The starting design was a 73-residue helical minibinder against a glycolipid transfer protein domain-containing protein from Aphidomorpha.

Target sequence: MLYSILLFYNLKMFSVAAVQSAFHEALVQDQDVDIKNYVLAYQELCKFCSHLGGLFSFVVNDLEDKIGCLNQLVTEDELHFSTVQNMLNHETSNKLVFSGRSGSVTLLRLHRGLEFIILFMSKLLKLQPNDSTKRSAQEAYSQTLAKHHSWLIRNGALFAMNFLPCQRALYDQTIGNTSVEETLNTMPEMISKASKVHERVNNLLSDYEILNIP

Starting design: MSFYLEFLKKQAEVLREKAPELADELEDFVKYAEENNLSSEAQQKFLIKFFNKYFGNFLDDESLLDILRAKRQ

Here is the predicted structure of the unmutated complex.
Amino acid sequence: MLYSILLFYNLKMFSVAAVQSAFHEALVQDQDVDIKNYVLAYQELCKFCSHLGGLFSFVVNDLEDKIGCLNQLVTEDELHFSTVQNMLNHETSNKLVFSGRSGSVTLLRLHRGLEFIILFMSKLLKLQPNDSTKRSAQEAYSQTLAKHHSWLIRNGALFAMNFLPCQRALYDQTIGNTSVEETLNTMPEMISKASKVHERVNNLLSDYEILNIP
Amino acid sequence: MSFYLEFLKKQAEVLREKAPELADELEDFVKYAEENNLSSEAQQKFLIKFFNKYFGNFLDDESLLDILRAKRQ
């Protein structure tokens, strides 16, 4: 009973190793990105966000909606939605990018969010246990996502980040019973894999002239 | 006034010029919370609902006008 309860608790908690593994598997041939593994990595990142506190549920709901969109597309039409290259070619060739809620625009929004996540987690590595995380989050946001947001969304996001916990509490709330030491040891490689995936997606979106749309 | 309500009042001031309807909603809540001595938990629940109502589609670049149109409906 206790082992089963601890196993269920750990499955609900954020795992840096799971993110690292999924992004590693997302790096496929020809500088392409596998969408199923991108979704798996982002589903795990969503667990991180869901444990930040209820004030951030508006972020979690938006992430889950967009992750679900990509997951549905790849599940229902793997031929065209197996990789980022395949999806971009399919949707561009059939003029689907701007017709309703496309996988390409959904990916762009997640791509911009991933830039924030990578930078924020990089800043977390430099903090001491009692250091506040709010400034790291506000700085990472201002350097990445803020340029894509309206004044209203920016002010709401910066305001919400004032309620983030200190570094020790943030790890305790998000990783559960997983060792903080093992998490910190794995986090640089996870950031490296996430950055490689981000770079490939960035190049692909740029090649299709989607990267800078509103 | 508590520190929590002070933050909400400051946010209402920030919103006043460009989002007066949202500023009104925050100020109405601050007044209600002070008059009824609402707990910190009740204040947090309001803020969670407020953010979910107006700050959804976080990764999308929502314009202020789109949010105001949604509120008027």
């Amino acid at each position: 009973m206790l082992y089963s309860i601890l196993l269920f608790y750990n499955l609900k908690m954020f795992s840096v190793a799971a993110v690292q593994s999924a992004f590693h598997e997302a790096l496929v041939q020809d500088q392409d990105v596998d969408i199923k593994n991108y979704v798996l990595a982002y589903q795990e990142l969503c667990k991180f966000c869901s444990h930040l506190g209820g004030l951030f549920s508006f972020v979690v709901n938006d992430l889950e909606d967009k992750i679900g969109c990509l997951n549905q597309l790849v599940t229902e039409d793997e031929l065209h939605f197996s990789t980022v290259q395949n999806m971009l070619n399919h949707e561009t060739s059939n003029k689907l990018v701007f017709s309703g809620r496309s996988g390409s625009v959904t990916l762009l929004r997640l791509h911009r969010g991933l830039e924030f996540i990578i930078l924020f987690m990089s800043k977390l590595l430099k903090l001491q246990p009692n250091d506040s995380t709010k400034r790291s989050a506000q700085e990472a946001y201002s350097q990445t996502l803020a340029k894509h947001h309206s004044w209203l969304i920016r002010n709401g996001a910066l305001f919400a980040m004032n309620f983030l916990p200190c570094q020790r509490a943030l790890y305790d709330q998000t990783i559960g019973n997983t060792s903080v030491e093992e998490t910190l040891n794995t986090m640089p490689e996870m950031i490296s894999k996430a950055s490689k995936v981000h770079e490939r997606v960035n190049n692909l979106l740029s090649d299709y002239e989607i990267l800078n749309i509103p | 006034m508590s520190f929590y309500l002070e933050f909400l009042k400051k946010q209402a001031e920030v919103l006043r010029e460009k989002a007066p309807e949202l500023a009104d909603e925050l100020e109405d809540f601050v007044k209600y919370a002070e008059e009824n001595n609402l707990s910190s938990e009740a204040q947090q629940k309001f803020l969670i609902k407020f953010f979910n109502k107006y700050f959804g589609n976080f990764l999308d670049d929502e314009s202020l006008l789109d949010i105001l149109r949604a509120k008027r409906q």

The binder's first helix lay against target Trp151, Phe159 and Phe163, and its third helix covered a hydrophobic patch around target Leu55, Phe58 and Phe159. The following loop reached target Asp62, Lys66, Arg109 and the region around His149. Both chains have a phenylalanine at position 58. All structures and effects described here are predictions from modelling, and none was tested by experiment.

## Mutant 1

Phe7Ile/Phe51Ser/Asn52Ile altered the first and third helices. Binder Phe7 had touched target Phe159 and Phe163, binder Phe51 had occupied the hydrophobic patch, and binder Asn52 had hydrogen-bonded to target Ser57, Asn61 and the Phe58 backbone. Predicted affinity was lower, so the starting design was kept. Ile7 preserved its contacts, but Ser51 reached only target Phe58 and Ile52 made no hydrogen bonds. Either loss could have contributed.

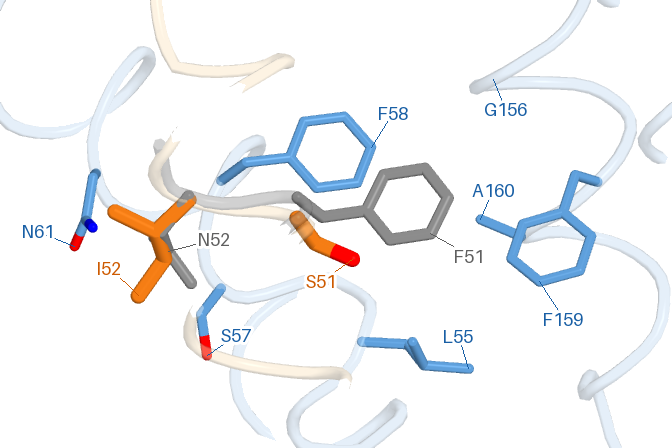
Phe51Ser/Asn52Ile near target Ser57, Phe58, Asn61 and Phe159, with old side chains gray, new ones orange and target residues blue. Throughout, dashed lines are the polar contacts of just the one model drawn; the text counts only contacts that most of the models share.

## Mutant 2

In Tyr54His/Asp60Ala/Glu62Asp, binder Asp60 had formed salt bridges with target Lys66 and Arg109. Binder Tyr54 had grazed target Ile153, and binder Glu62 had no regular partner. The modelled interaction was essentially unchanged, and the mutant was not retained. Ala60 still touched target Arg109, and the other two positions behaved as before, suggesting that the salt bridges added little net benefit.

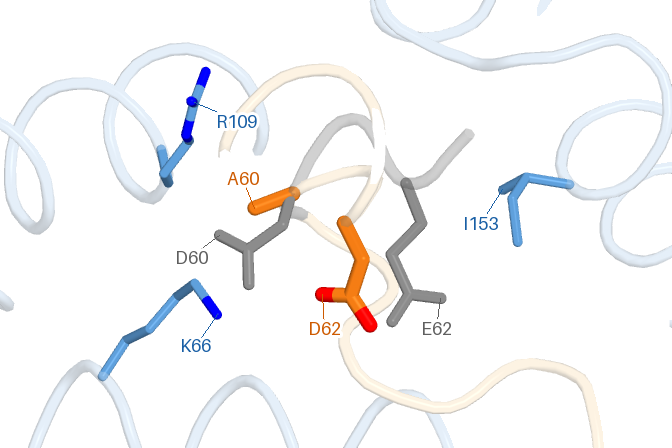
Asp60Ala/Glu62Asp with target Lys66, Arg109 and Ile153.

## Mutant 3

Phe51Ala removed the ring that had sat among target Leu55, Phe58, Gly156, Phe159 and Ala160. The calculation disfavored it, leaving the starting design in place. The binder could no longer be placed reliably. Together with the serine variant, this suggested that the patch needs a large side chain to cover it.

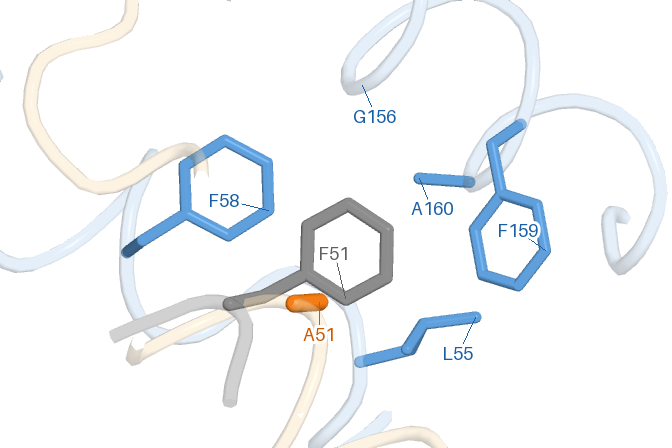
Phe51Ala with target Leu55, Phe58, Gly156, Phe159 and Ala160.

## Mutant 4

Phe55Ser replaced a loop residue that had rested on target Phe58, Leu152, Ile153 and Gly156. Predicted affinity stayed about level, and the substitution was not kept. Ser55 touched only target Phe58, while first-helix contacts rearranged. Despite its broad footprint, this ring appeared less important than binder Phe51.

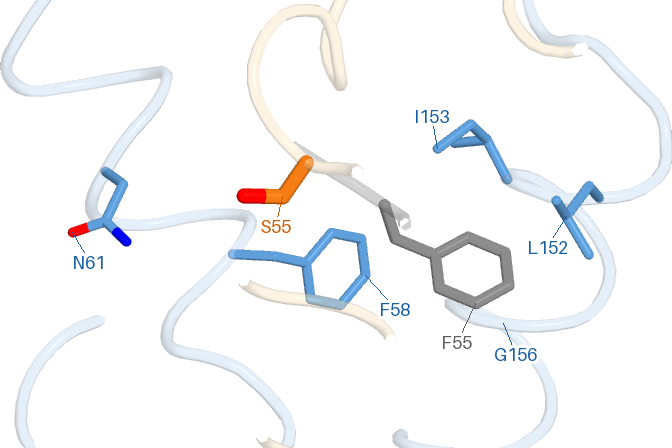
Phe55Ser with target Phe58, Leu152, Ile153 and Gly156.

## Mutant 5

Asp61Gly removed a loop side chain that had touched target His148 and His149 and hydrogen-bonded to the backbone of target Ser150. The modelled interaction became much stronger, making this the best design so far. Gly61 bonded to target Ser150 through its own backbone, including a backbone-to-backbone hydrogen bond. Binder Gln44 and Ile48 also gained contact with target Leu55, and binder Leu65 with target Leu152. Glycine's small size and conformational freedom probably let the loop settle closer.

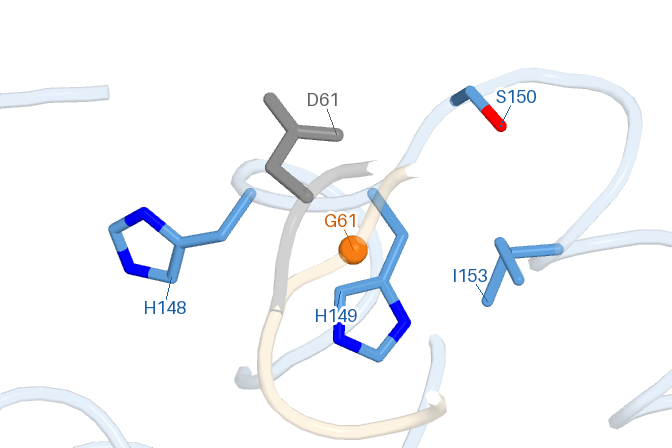
Asp61Gly with target His148, His149, Ser150 and Ile153.

## Mutant 6

Leu47Met/Ile48Leu/Leu59Asp was made in the Gly61 design. Binder Leu47 had touched target Leu55, Phe159 and Phe163, and binder Ile48 had met target Gly54 and Leu55. Binder Leu59 had lain against target Leu63, Lys66 and Arg109, with its backbone bonded to target Asp62. Predicted affinity fell sharply, and the mutant was dropped. No dependable binding arrangement emerged. A carboxylate near target Asp62 and Leu63 may have been costly, but its effect was not isolated.

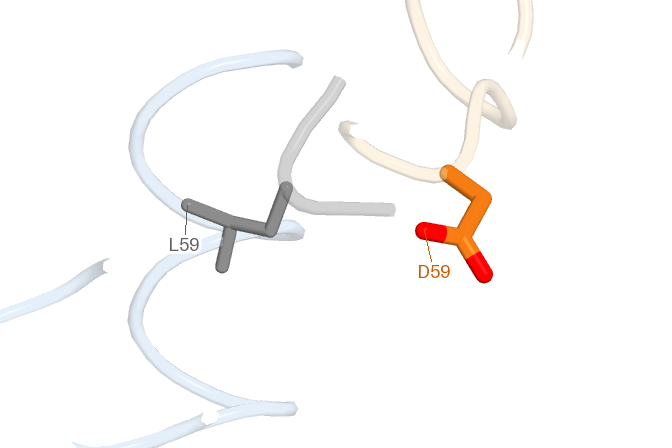
Leu59Asp, with the old binder superimposed on the new pose and no target residue near enough to draw.

## Mutant 7

Gln11Met/Val14Leu/Leu59Phe changed residues that had touched, respectively, target Phe159, Trp151 and the site around Leu63. The calculation showed no clear preference, so the best design so far remained. Met11 stayed on target Phe159, and Leu14 moved to target Asn155. Phe59 kept the backbone bond to target Asp62 and reached target Val59 and Gly113. Contacts lost elsewhere may have offset the gains.

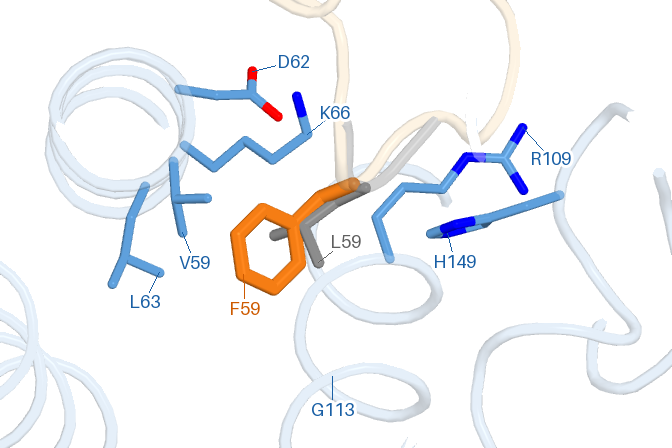
Leu59Phe with target Val59, Asp62, Leu63, Lys66 and Gly113.

## Mutant 8

Asp66Ile replaced a fourth-helix residue that had hydrogen-bonded to target Ser150. It was expected to reduce affinity and was set aside. Ile66 leaned on target Leu152, while binder Leu65 lost that contact. The new hydrophobic contact apparently did not make up for the missing hydrogen bond.

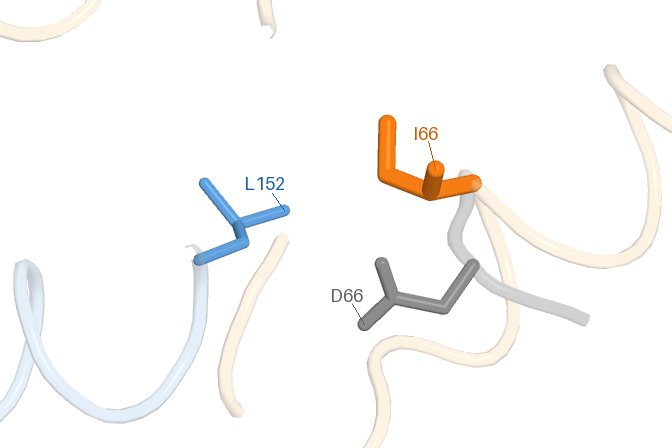
Asp66Ile beside target Leu152, with the old binder superimposed on the new pose.

## Mutant 9

Ile48His/Phe55Ile/Gly61Asp altered residues that had engaged, in turn, target Gly54 and Leu55, the target surface around Phe58 and Ile153, and target Ser150. The calculation strongly disfavored it, and it was discarded. The complex was too uncertain to assign contacts. Undoing the favorable glycine substitution probably contributed, although the other changes may also have mattered.

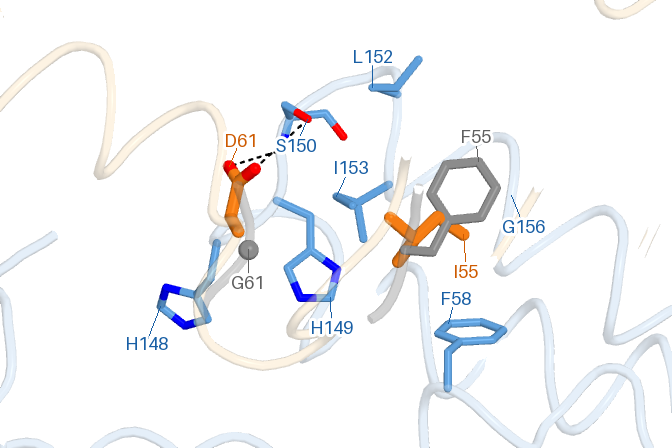
Phe55Ile/Gly61Asp with target Phe58, His149, Ser150 and Ile153.

## Mutant 10

In Leu47Trp/Phe58Arg/Leu59Trp, binder Phe58 had filled a pocket lined by target Phe58, Val59, Tyr141, Leu145, His149, Ile153 and Ala157. The two leucines had covered the sites around target Leu55 and Leu63. The modelled interaction was far weaker, and nothing was carried forward. The binder found no reliable placement. Arginine would be poorly suited to this largely nonpolar pocket, and the tryptophans may have added crowding.

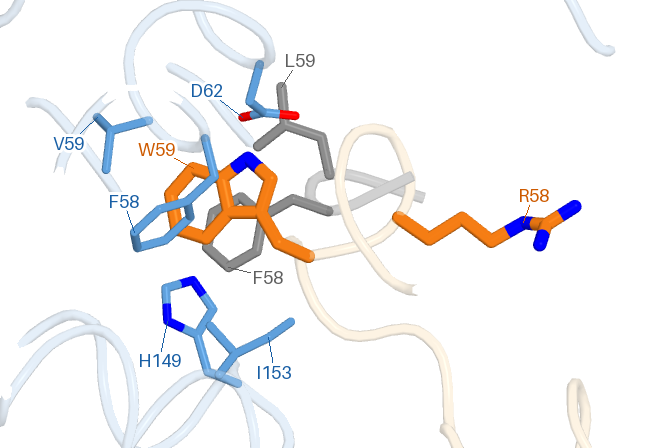
Phe58Arg/Leu59Trp near target Phe58, Val59, Asp62, His149 and Ile153, with the old binder superimposed on the new pose.

## Mutant 11

Ala19Arg/Leu47Phe/Asp66Leu changed an alanine that had skimmed target Leu152, a leucine on target Leu55, Phe159 and Phe163, and the aspartate bonded to target Ser150. Predicted affinity was much lower, and the mutant was rejected. Arg19 had no steady partner, Phe47 lacked the contact with target Phe163, and Leu66 only brushed target Ser150. As with Asp66Ile, the lost hydrogen bond plausibly explained part of the decline.

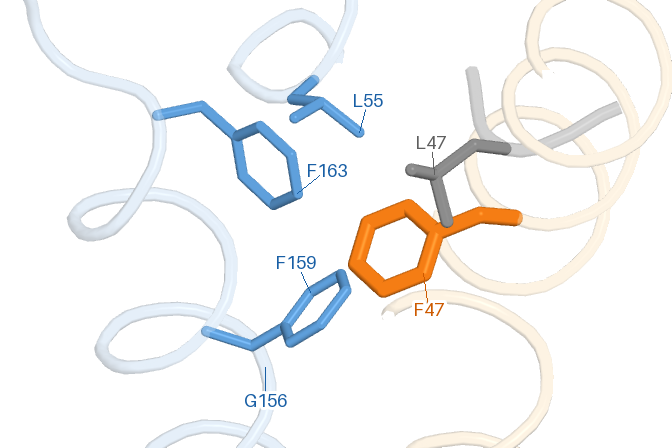
Leu47Phe with target Leu55, Gly156, Phe159 and Phe163.

## Mutant 12

In Tyr4Met/Gly56Lys/Phe58His, binder Tyr4 had rested on target Phe163, binder Gly56 had lightly touched target Phe58 and Asp62, and binder Phe58 had occupied its pocket. The combination was expected to reduce affinity greatly and was not kept. The binder shifted, leaving His58 against target Leu152, Met4 only grazing target Phe163 and Lys56 unengaged. Histidine may be too small and polar for the pocket.

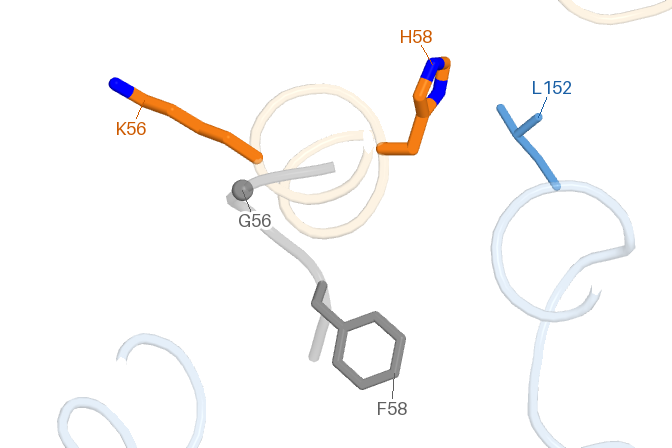
Gly56Lys/Phe58His near target Leu152, with the old binder superimposed on the new pose.

## Mutant 13

Phe7Ser/Leu15Phe/Lys45Glu replaced a ring on target Phe159, Asn162 and Phe163, a leucine on target Trp151, and a lysine without lasting target contact. The calculation favored it, and all three substitutions joined Gly61 in the best design so far. Phe15 spanned target Trp151, Leu152 and Asn155, Ser7 retained only target Phe163, and Glu45 remained free. The wider coverage by Phe15 was a plausible cause, though it was never tested alone.

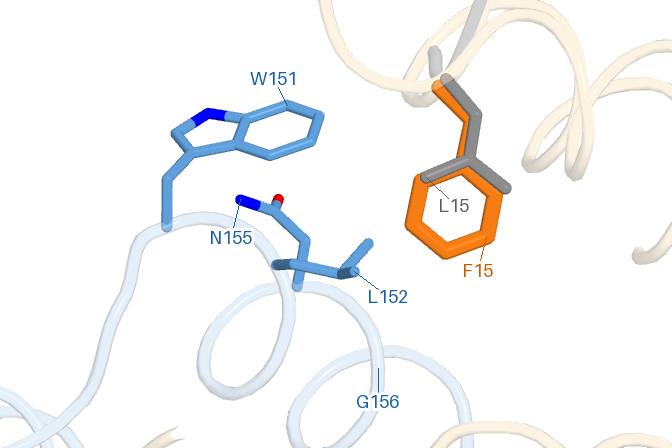
Leu15Phe with target Trp151, Leu152, Asn155 and Gly156.

## Mutant 14

Asn57Lys/Phe58Gln/Glu62Ile changed the binder's pocket residue, along with an asparagine that had brushed target Asp62 and a glutamate just touching target Ser150 and Ile153. The modelled interaction weakened greatly, so mutant 13 remained the best design so far. Gln58 lay outside the pocket, in marginal contact with target Asp62 and Asp65, and neither Lys57 nor Ile62 held a partner. This again pointed to a need for a hydrophobic side chain at binder position 58.

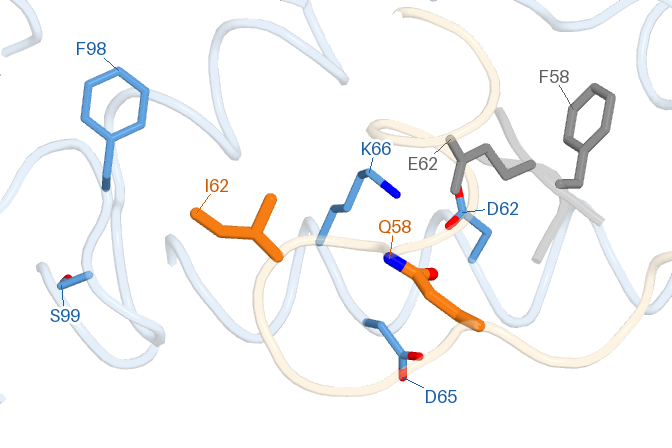
Phe58Gln/Glu62Ile near target Asp62, Asp65 and Lys66, with the old binder superimposed on the new pose.

## Mutant 15

Lys18Asn shortened a first-helix side chain that had lain against target Trp151. Predicted affinity was about the same, and lysine was retained. Asn18 touched the same tryptophan, so neither length nor positive charge seemed necessary there.

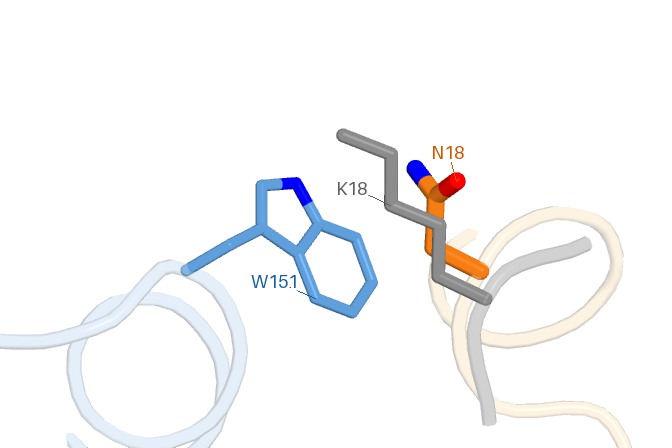
Lys18Asn beside target Trp151.

## Mutant 16

Phe3Ile replaced a ring near the binder's amino terminus that had touched target Phe163. The calculation neither favored nor disfavored it, and it was not adopted. Ile3 made no persistent contact, implying that this peripheral interaction contributed little.

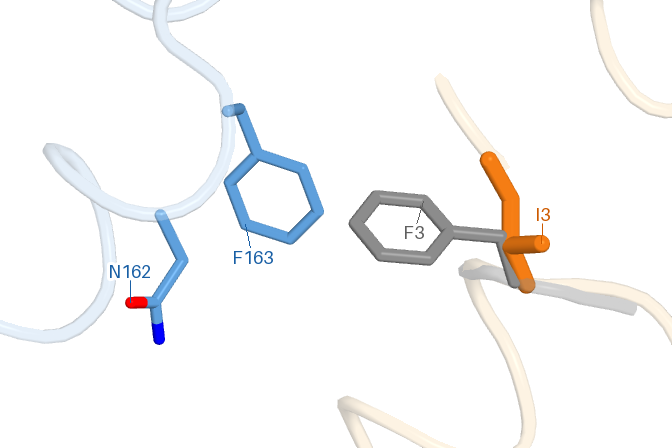
Phe3Ile with target Asn162 and Phe163.

## Mutant 17

In Leu22Trp/Phe51Tyr/Ala70Lys, binder Leu22 in the second helix had only skimmed target Leu152, and binder Phe51 had contacted target Phe58, Phe159 and Ala160. Binder Ala70 had no steady partner. The combination was expected to enhance affinity and became the best design so far. Trp22 settled against target Leu152, while Lys70 stayed unengaged. Tyr51 covered target Leu55, Phe58, Gly156 and Ala160 and hydrogen-bonded to the Gly156 backbone. Keeping a ring while adding a hydroxyl may have helped, as may the tryptophan's larger surface.

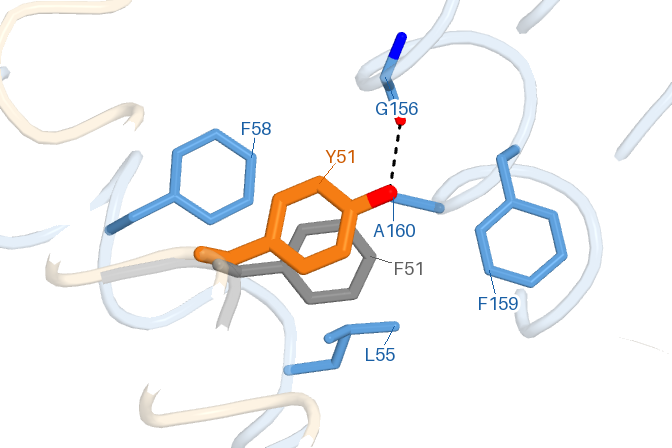
Phe51Tyr with target Leu55, Phe58, Gly156, Phe159 and Ala160.

## Mutant 18

Glu62Tyr replaced a loop residue in slight contact with target Ser150 and Ile153. The modelled interaction hardly changed, and glutamate was kept. Tyr62 only brushed those residues and target Pro214, apparently burying too little surface to matter.

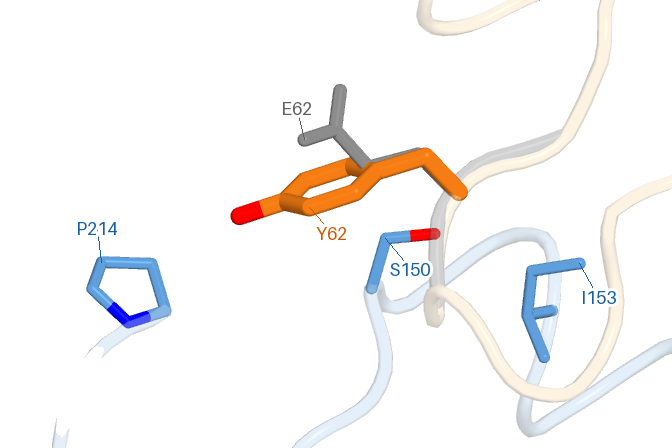
Glu62Tyr with target Ser150, Ile153 and Pro214.

## The best design and what the predictions favor

Mutant 17 ranked highest overall, carrying Phe7Ser/Leu15Phe/Leu22Trp/Lys45Glu/Phe51Tyr/Asp61Gly/Ala70Lys. Its predicted affinity was much higher than that of the starting design, and its interface was modelled with confidence.

Final sequence: MSFYLESLKKQAEVFREKAPEWADELEDFVKYAEENNLSSEAQQEFLIKFYNKYFGNFLDGESLLDILRKKRQ

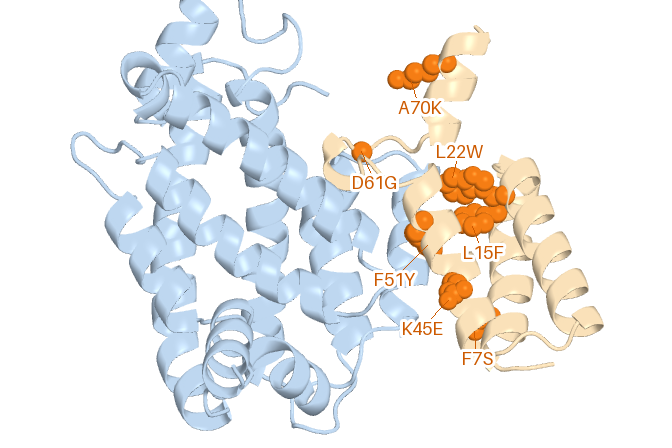
The whole final complex, with the target pale blue, the binder pale orange and side chains that differ from the start shown as orange spheres.

The predictions favored two aromatic anchors on the binder: Phe58 in the pocket around target Tyr141, Leu145 and Ile153, and phenylalanine or tyrosine at position 51 over target Phe58 and Ala160. They also favored binder Gly61 and Asp66, which hydrogen-bonded to target Ser150 through backbone and side chain, respectively. Large aromatics at binder positions 15 and 22, facing target Trp151 and Leu152, accompanied gains, though only in combinations. Leucine suited binder positions 47 and 59, with phenylalanine also tolerated at 59. Binder positions 3, 18, 55, 60 and 62 each accepted a substitution with little predicted effect.

The calculations argued against small side chains at binder position 51, aspartate at 61 and aliphatic replacements at 66. Polar or charged residues at binder position 58, and aspartate or tryptophan at 59, appeared only in strongly disfavored combinations and are best avoided, although their individual costs were not separated.